Engineer: The target is a DUF469 domain-containing protein from Gammaproteobacteria: MTTNRSKRLRKKLYVGEFQVLGFAFSCKVNADDDTQYDVLLDSFIDFIESRNLVMGGGANHESFDGFVVAEGRYDSATDEDRAAVEKWLNEHAICSQVQVEALVDINHGE

The starting nanobody is: EVQLLESGGGEVQPGGSLRLSCAASGFAFEVMDMSWYRQAPGKQREWVSIITYNGRTNYAESVKGRFTISRDNAKNTLYLQMSSLRAEDTAVYYCARVRGPGASGSNEEYVDYWGQGTLVTVKP

Predicted structure:
């Protein structure tokens, strides 16, 4: 029950207007050499930064997966961000089998 | 307002052990990759280890088998357990937040926030 919580407490607990949403993604990568892999990674990072997004994640020469969240401490990623990432990955030459998951609360595990 | 605050440095004899900690705040620690770097006197800063948001790790060859990176997401804390310490491990150790692609580990270009560092001295 949150009706009597102060703004300070809502910020501390990441609830209400301070809920933070993010999403996971994955795809297969068919890179013939490190150059194609490096271009994918640098280009993807530039793309998500243009939307004020950051990610954690890992890649190897056969797959690329990660978790995307908005830059600001109390900002959320959106379904528009999910659609943009899905489109970008689907249009990239070495990416296939793109999966972009639903938004989840990063603090409370939905 | 991202903050990374290292601790646990000190003097140790060769063959000894230390555990470094990095307290993180101001961001969603559990979904970011985190890394350790070090800088010995007169040397360029070098990558030591990385742990991805989902727990995958990698290490510089010079520390592999002796250092272990770990994270406690409930405490927003990154750790570096160092053992079998040698004089060449003497350095200031830095906690770093990595903005993908985390799996490569070694490219300082992807670090967006640094801690202040903690000094580790291994006596000759």
């Amino acid at each position: 029950m949150t009706t009597n919580r102060s703004k300070r407490l809502r910020k501390k607990l990441y609830v209400g207007e301070f809920q933070v949403l993010g999403f996971a993604f994955s795809c297969k990568v068919n890179a013939d050499d490190d150059t194609q892999y490096d271009v994918l990674l640098d280009s993807f990072i530039d793309f998500i930064e243009s939307r004020n997004l950051v990610m954690g994640g890992g890649a190897n020469h056969e797959s690329f997966d990660g978790f995307v969240v908005a830059e600001g401490r109390y900002d959320s990623a959106t379904d528009e961000d999910r659609a943009a990432v899905e489109k970008w990955l689907n249009e990239h030459a070495i990416c296939s089998q793109v999966q972009v998951e639903a938004l989840v609360d990063i603090n409370h595990g939905e | 307002e991202v903050q990374l605050l290292e601790s646990g440095g000190g003097e140790v004899q060769p063959g000894g052990s230390l555990r470094l900690s990095c307290a993180a705040s101001g961001f969603a620690f559990e979904v970011m990759d985190m890394s350790w770097y070090r800088q010995a006197p007169g040397k360029q800063r070098e990558w030591v280890s990385i742990i991805t948001y989902n727990g995958r790790t990698n290490y510089a060859e010079s520390v592999k088998g002796r250092f272990t990176i770990s994270r406690d997401n409930a405490k927003n804390t990154l750790y570096l357990q160092m053992s079998s310490l040698r004089a060449e491990d003497t350095a200031v150790y830095y906690c770093a937040r990595v903005r993908g692609p985390g799996a490569s580990g070694s490219n300082e270009e992807y670090v967006d926030y640094w801690g202040q560092g903690t000094l580790v001295t291994v006596k000759p």

How does it sit?

Analyst: All structures and binding outcomes here are computational estimates, not measurements. Numbering is sequential along each chain, not by antibody convention. The binder's CDR1 and CDR2 cover target strands around Gly56, Gly57 and Phe67, while CDR3 reaches a target helix bearing Leu41, Asp42 and Glu49.

Engineer: The first step combines E30R and V31I. Binder Glu30 grazes target Ile106 and Asn107; binder Val31 contacts target Phe67 and Val69 and hydrogen-bonds to Gly56, backbone to backbone. Can this variant out-bind the start?

Analyst: No, it is predicted to fall far short. No reliable pose emerges to explain why.

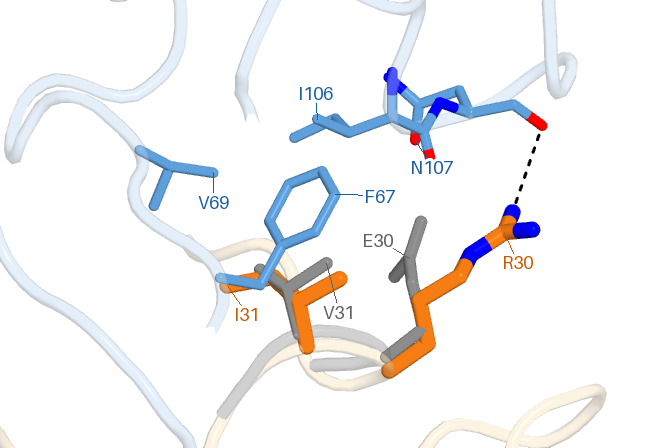
E30R and V31I near target Phe67, Val69 and Ile106, with old side chains gray, new ones orange and target residues blue. Throughout, dashed lines are the polar contacts of just the one model drawn; the text goes by what most predictions agree on, which may be fewer bonds.

Engineer: Binder Arg99 forms a salt bridge with target Glu49. What does R99N do to binding?

Analyst: Predicted binding is about unchanged. The asparagine hydrogen-bonds to target Glu49 and the Met55 backbone and touches Val54, perhaps offsetting the lost bridge. The start remains the current lead.

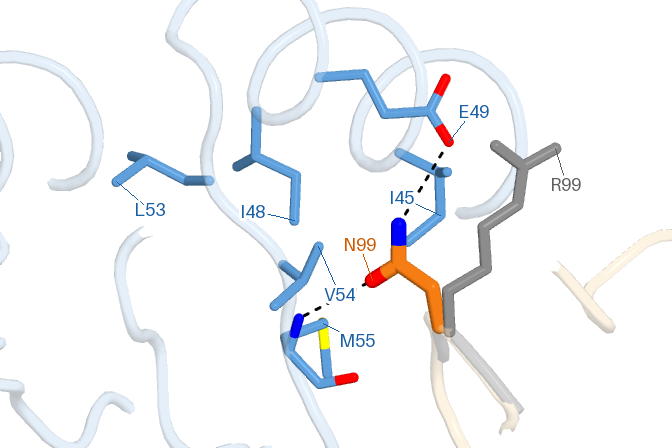
R99N near target Glu49, Val54 and Met55.

Engineer: Does binding rise with V31S, G100W and Y110N? Besides the valine's strand contacts, binder Gly100 shares a backbone hydrogen bond with target Met55, and binder Tyr110 hydrogen-bonds to target Asp42.

Analyst: No, computed binding falls sharply. With no dependable pose, the cause stays unclear.

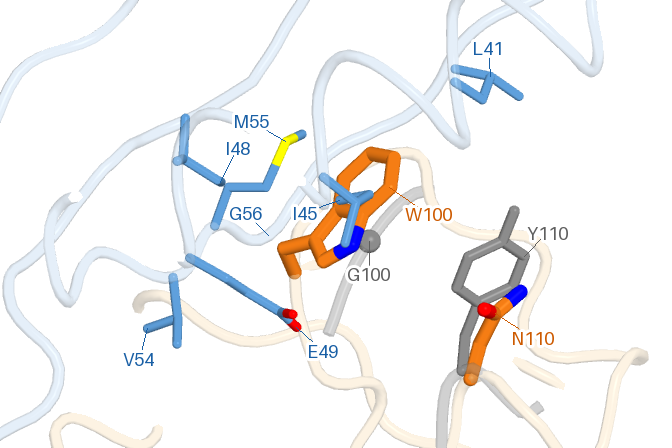
G100W and Y110N overlaid on the earlier pose, near target Leu41, Ile45 and Met55.

Engineer: Binder Met32 rests on target Val54 and Met55, while binder Tyr113 skims target Glu71. Can M32G with Y113M beat the current lead?

Analyst: No, modelled binding is far weaker, without a convincing pose. Glycine may remove hydrophobic packing and loosen CDR1, but that edit is not isolated.

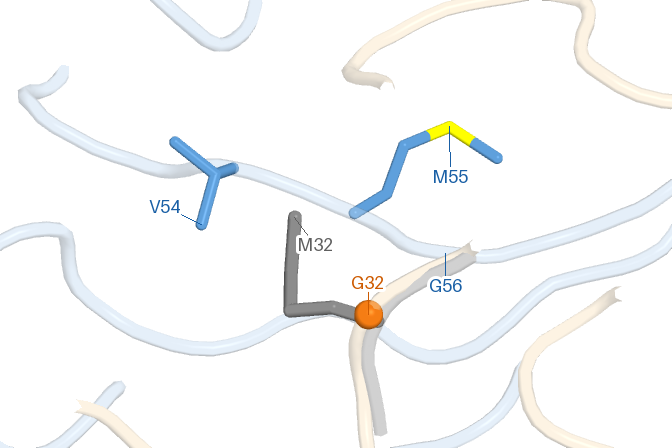
M32G overlaid on the earlier pose, near target Val54, Met55 and Gly56.

Engineer: What follows from V31I alone, where the valine meets target Gly56, Phe67 and Val69?

Analyst: Predicted binding weakens. Isoleucine keeps both hydrophobic contacts but loses the backbone bond to target Gly56. Its extra bulk may nudge CDR1 out of place.

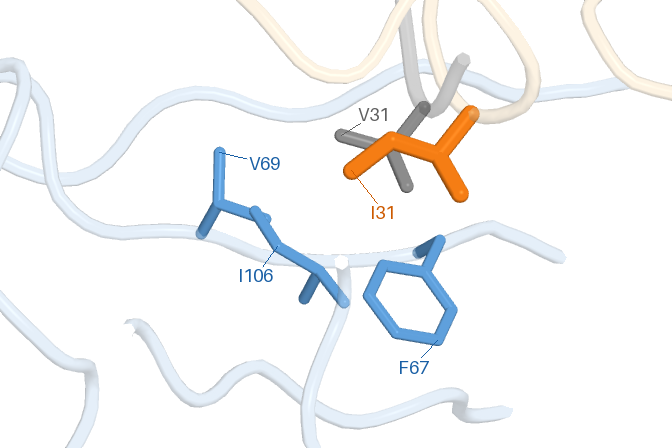
V31I near target Phe67, Val69 and Ile106.

Engineer: Binder Tyr53 in CDR2 lies across target Gly56, Gly57, Gly66 and Phe67. Does Y53K raise binding?

Analyst: No, it drops steeply in the prediction, leaving no trustworthy pose. Glycines expose flat backbone, which probably suits an aromatic ring better than a flexible, charged chain.

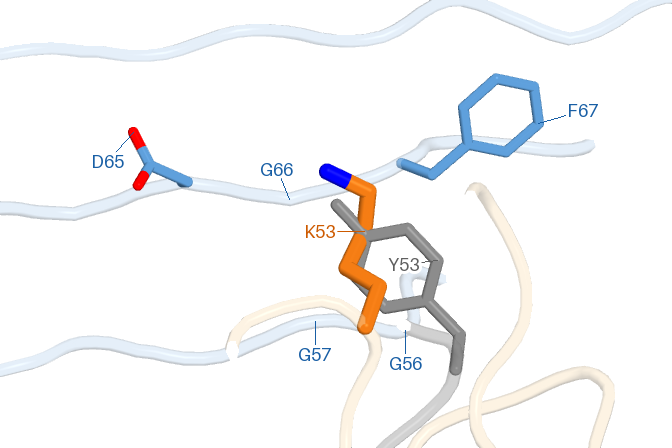
Y53K near target Gly56, Gly57, Gly66 and Phe67.

Engineer: Can G26E, V31A and D33Y together out-bind the current lead? Binder Gly26 brushes target Arg73, the valine sits as before, and binder Asp33 contacts target Gly56 and hydrogen-bonds to Gly57's backbone.

Analyst: No, expected binding is far weaker, and the pose is uncertain. Lost valine packing or crowding by tyrosine could contribute.

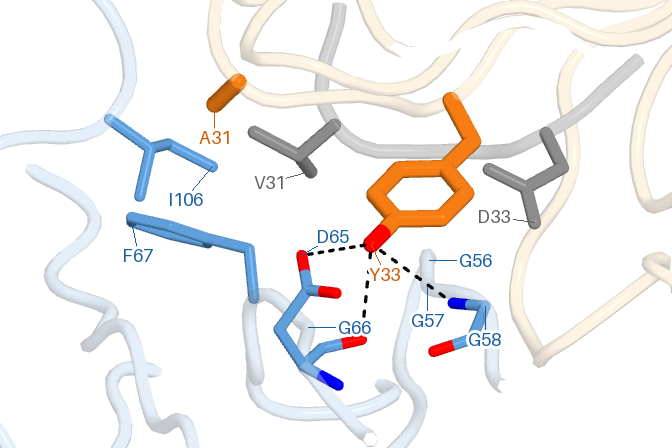
D33Y and V31A near target Gly56, Gly57 and Phe67.

Engineer: Binder Arg56 makes a salt bridge with target Asp65. What consequence does R56N have?

Analyst: Essentially none is predicted, so the start stays. The asparagine finds no lasting contact, suggesting that the bridge contributes little.

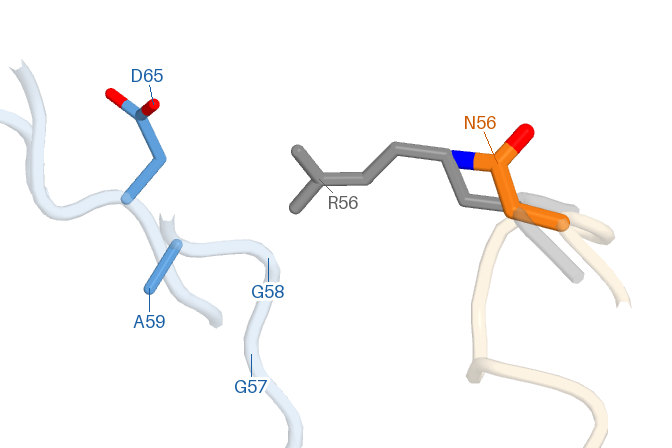
R56N near target Gly57, Ala59 and Asp65.

Engineer: Binder Gly100 has its backbone bond to target Met55, and binder Glu109 sits near the similarly charged target Asp42. Does binding rise after G100L and E109K?

Analyst: Yes, predicted binding rises, making this the current lead. Leucine nestles against target Leu41, Ile45 and Met55, while lysine forms a salt bridge with Asp42. Covering a hydrophobic patch and turning repulsion into attraction could both help; their shares are unknown.

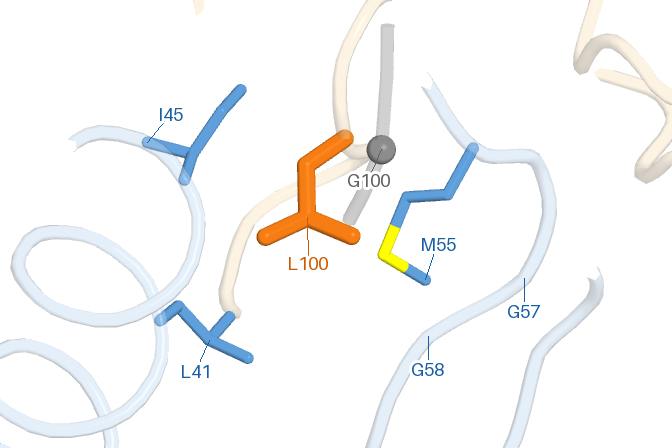
G100L near target Leu41, Ile45 and Met55.

Engineer: Binder Pro101 now rests on target Gly57 and Gly58. Can P101F out-bind this design?

Analyst: Yes, it is predicted to, and it joins the current lead. Phenylalanine keeps those contacts and adds backbone hydrogen bonds with target Gly57 and Ala59; binder Ala103 also gains one with that alanine. Proline lacks a backbone NH, so replacing it plausibly lets CDR3 pair with the strand.

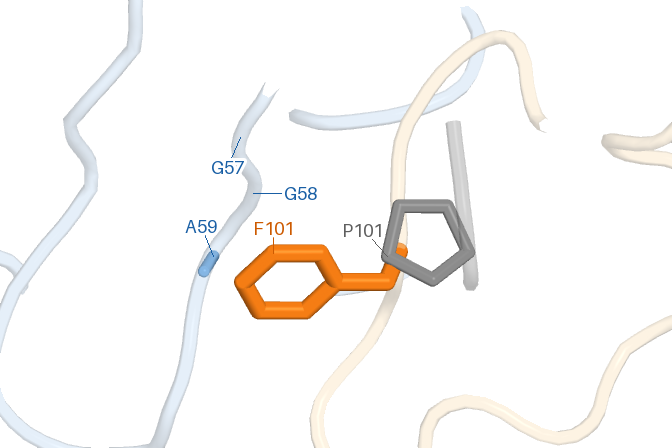
P101F near target Gly57, Gly58 and Ala59.

Engineer: Binder Asp33 still touches target Gly56 and bonds to Gly57's backbone. What does D33A do?

Analyst: Computed binding becomes much weaker. Alanine hardly reaches either glycine, and neighbouring contacts shift. The side-chain hydrogen bond probably anchors this region.

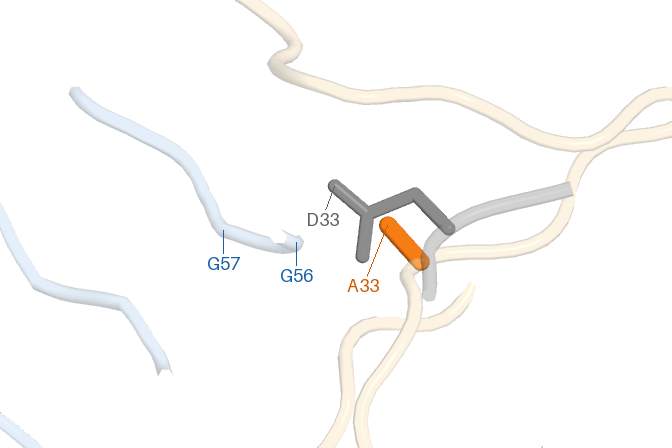
D33A near target Gly56 and Gly57.

Engineer: Binder Gly102 lightly touches target Leu41 and Ala59, and binder Ala103 has its new backbone bond. Do G102L and A103S increase binding?

Analyst: No, modelled binding falls heavily. Leucine reaches target Tyr37, but serine loses the bond to target Ala59. Disturbed strand pairing may be responsible.

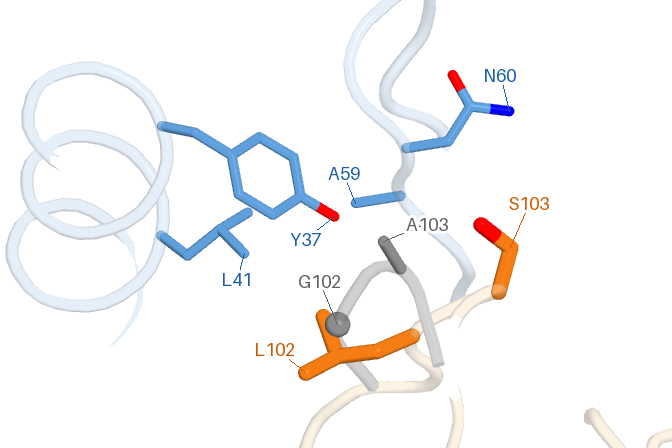
G102L and A103S near target Tyr37, Leu41 and Ala59, with the old binder overlaid on the new pose.

Engineer: Binder Ala28 grazes target Ile106, binder Met32 covers target Val54 and Met55, and binder Asn54 has no stable partner. Can A28P, M32F and N54R beat the current lead?

Analyst: No, they fall far short in the prediction. Proline settles against target Ile106, phenylalanine adds Val69, and arginine skims Asp65. However, backbone bonds to target Gly56 and Ala59 disappear, suggesting that added bulk shifts the loops.

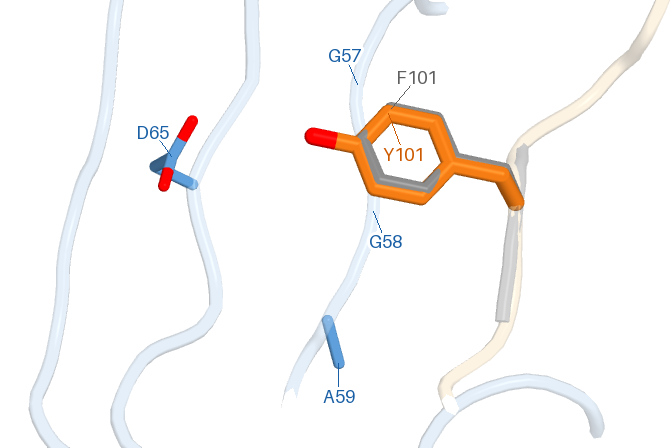
F101Y near target Gly57, Gly58, Ala59 and Asp65.

Engineer: That edit, F101Y, is a separate step, made on the same lead just before the triple edit. Binder Phe101 lies on target Gly57 and Gly58 and bonds to the Gly57 and Ala59 backbones. What effect does it have?

Analyst: Predicted binding is about unchanged, so phenylalanine stays. Tyrosine makes the same contacts, and its hydroxyl apparently adds little. Neither it nor the triple edit is carried forward.

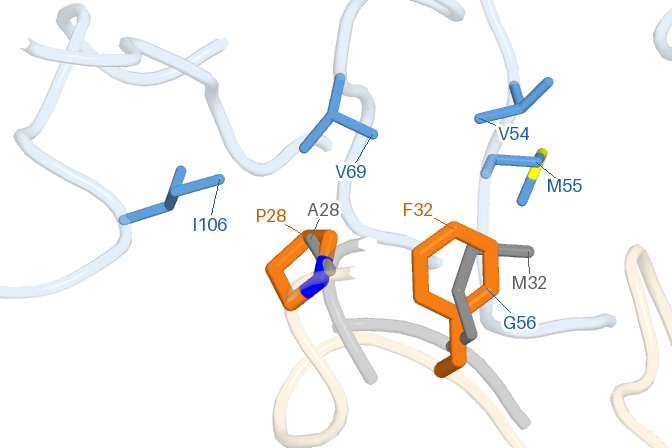
M32F and A28P near target Val54, Met55, Val69 and Ile106.

Engineer: Does binding rise with D33N, N54R and A103S? Binder Asp33 bonds to target Gly57, binder Asn54 remains unpartnered, and binder Ala103 bonds to target Ala59.

Analyst: No, computed binding falls. Asparagine preserves the bond to target Gly57 and arginine forms a salt bridge with Asp65, but backbone bonds to Ala59 and Gly56 go. Both A103S variants lose the target Ala59 bond, which casts suspicion on serine without isolating it.

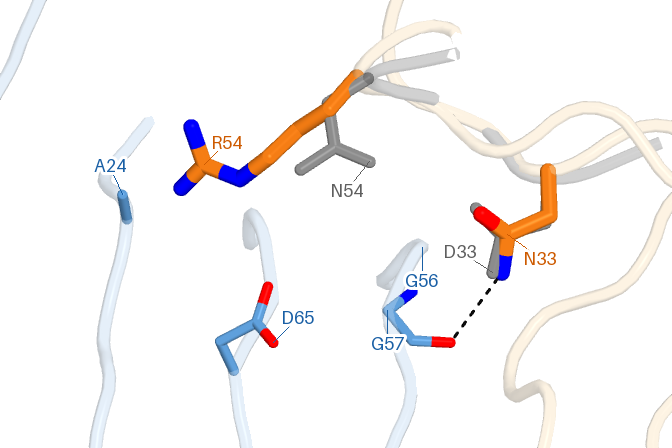
D33N and N54R near target Gly56, Gly57 and Asp65.

Engineer: Binder Glu30 brushes target Ile106 and Asn107, binder Asp33 holds target Gly57, and binder Gly102 skims target Leu41 and Ala59. Can E30S, D33N and G102L out-bind the current lead?

Analyst: Yes, predicted binding improves, and all three are kept. Serine grazes target Ile106, asparagine retains the Gly57 bond, and leucine now lies against Leu41. Binder Tyr53 gains a hydrogen bond to target Asp65, although binder Val31 loses its backbone bond. Extra hydrophobic contact and less negative charge facing an acidic site may help, but no single edit earns the credit.

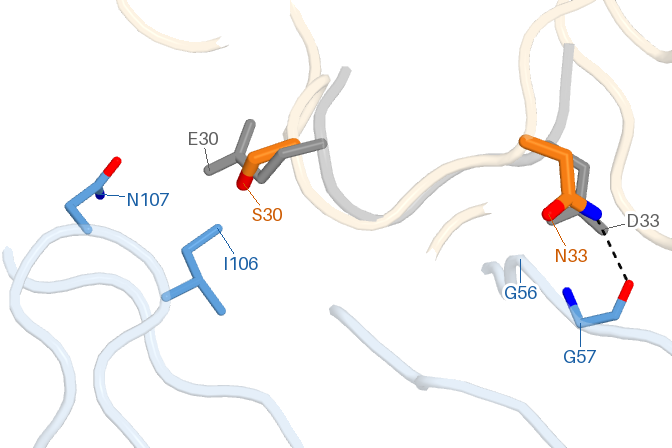
D33N and E30S near target Gly56, Gly57 and Ile106.

Engineer: Which design is best overall?

Analyst: The one carrying E30S, D33N, G100L, P101F, G102L and E109K. Its interface is confidently modelled, and its predicted binding far exceeds the start's: EVQLLESGGGEVQPGGSLRLSCAASGFAFSVMNMSWYRQAPGKQREWVSIITYNGRTNYAESVKGRFTISRDNAKNTLYLQMSSLRAEDTAVYYCARVRLFLASGSNEKYVDYWGQGTLVTVKP

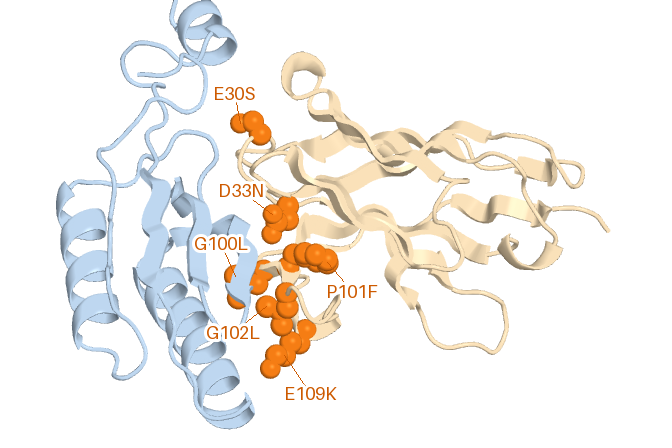
The final complex, with the target pale blue, the binder pale orange and side chains differing from the start as orange spheres.

Engineer: What does this target want from a binder?

Analyst: The predictions favor backbone pairing from binder positions 101 and 103 to target Gly57 and Ala59, with phenylalanine or tyrosine at 101 and alanine at 103. The glycine-rich surface also suits binder Tyr53's ring and a compact hydrogen-bonding side chain, aspartate or asparagine, at 33. Along the target helix, they favor binder leucines at 100 and 102 against target Leu41, and lysine at 109 opposite target Asp42, though these come from combined edits.

They also favor keeping binder Val31 and Met32 on the hydrophobic strand residues, and avoiding isoleucine at 31, alanine at 33, lysine at 53, proline at 101 and possibly serine at 103.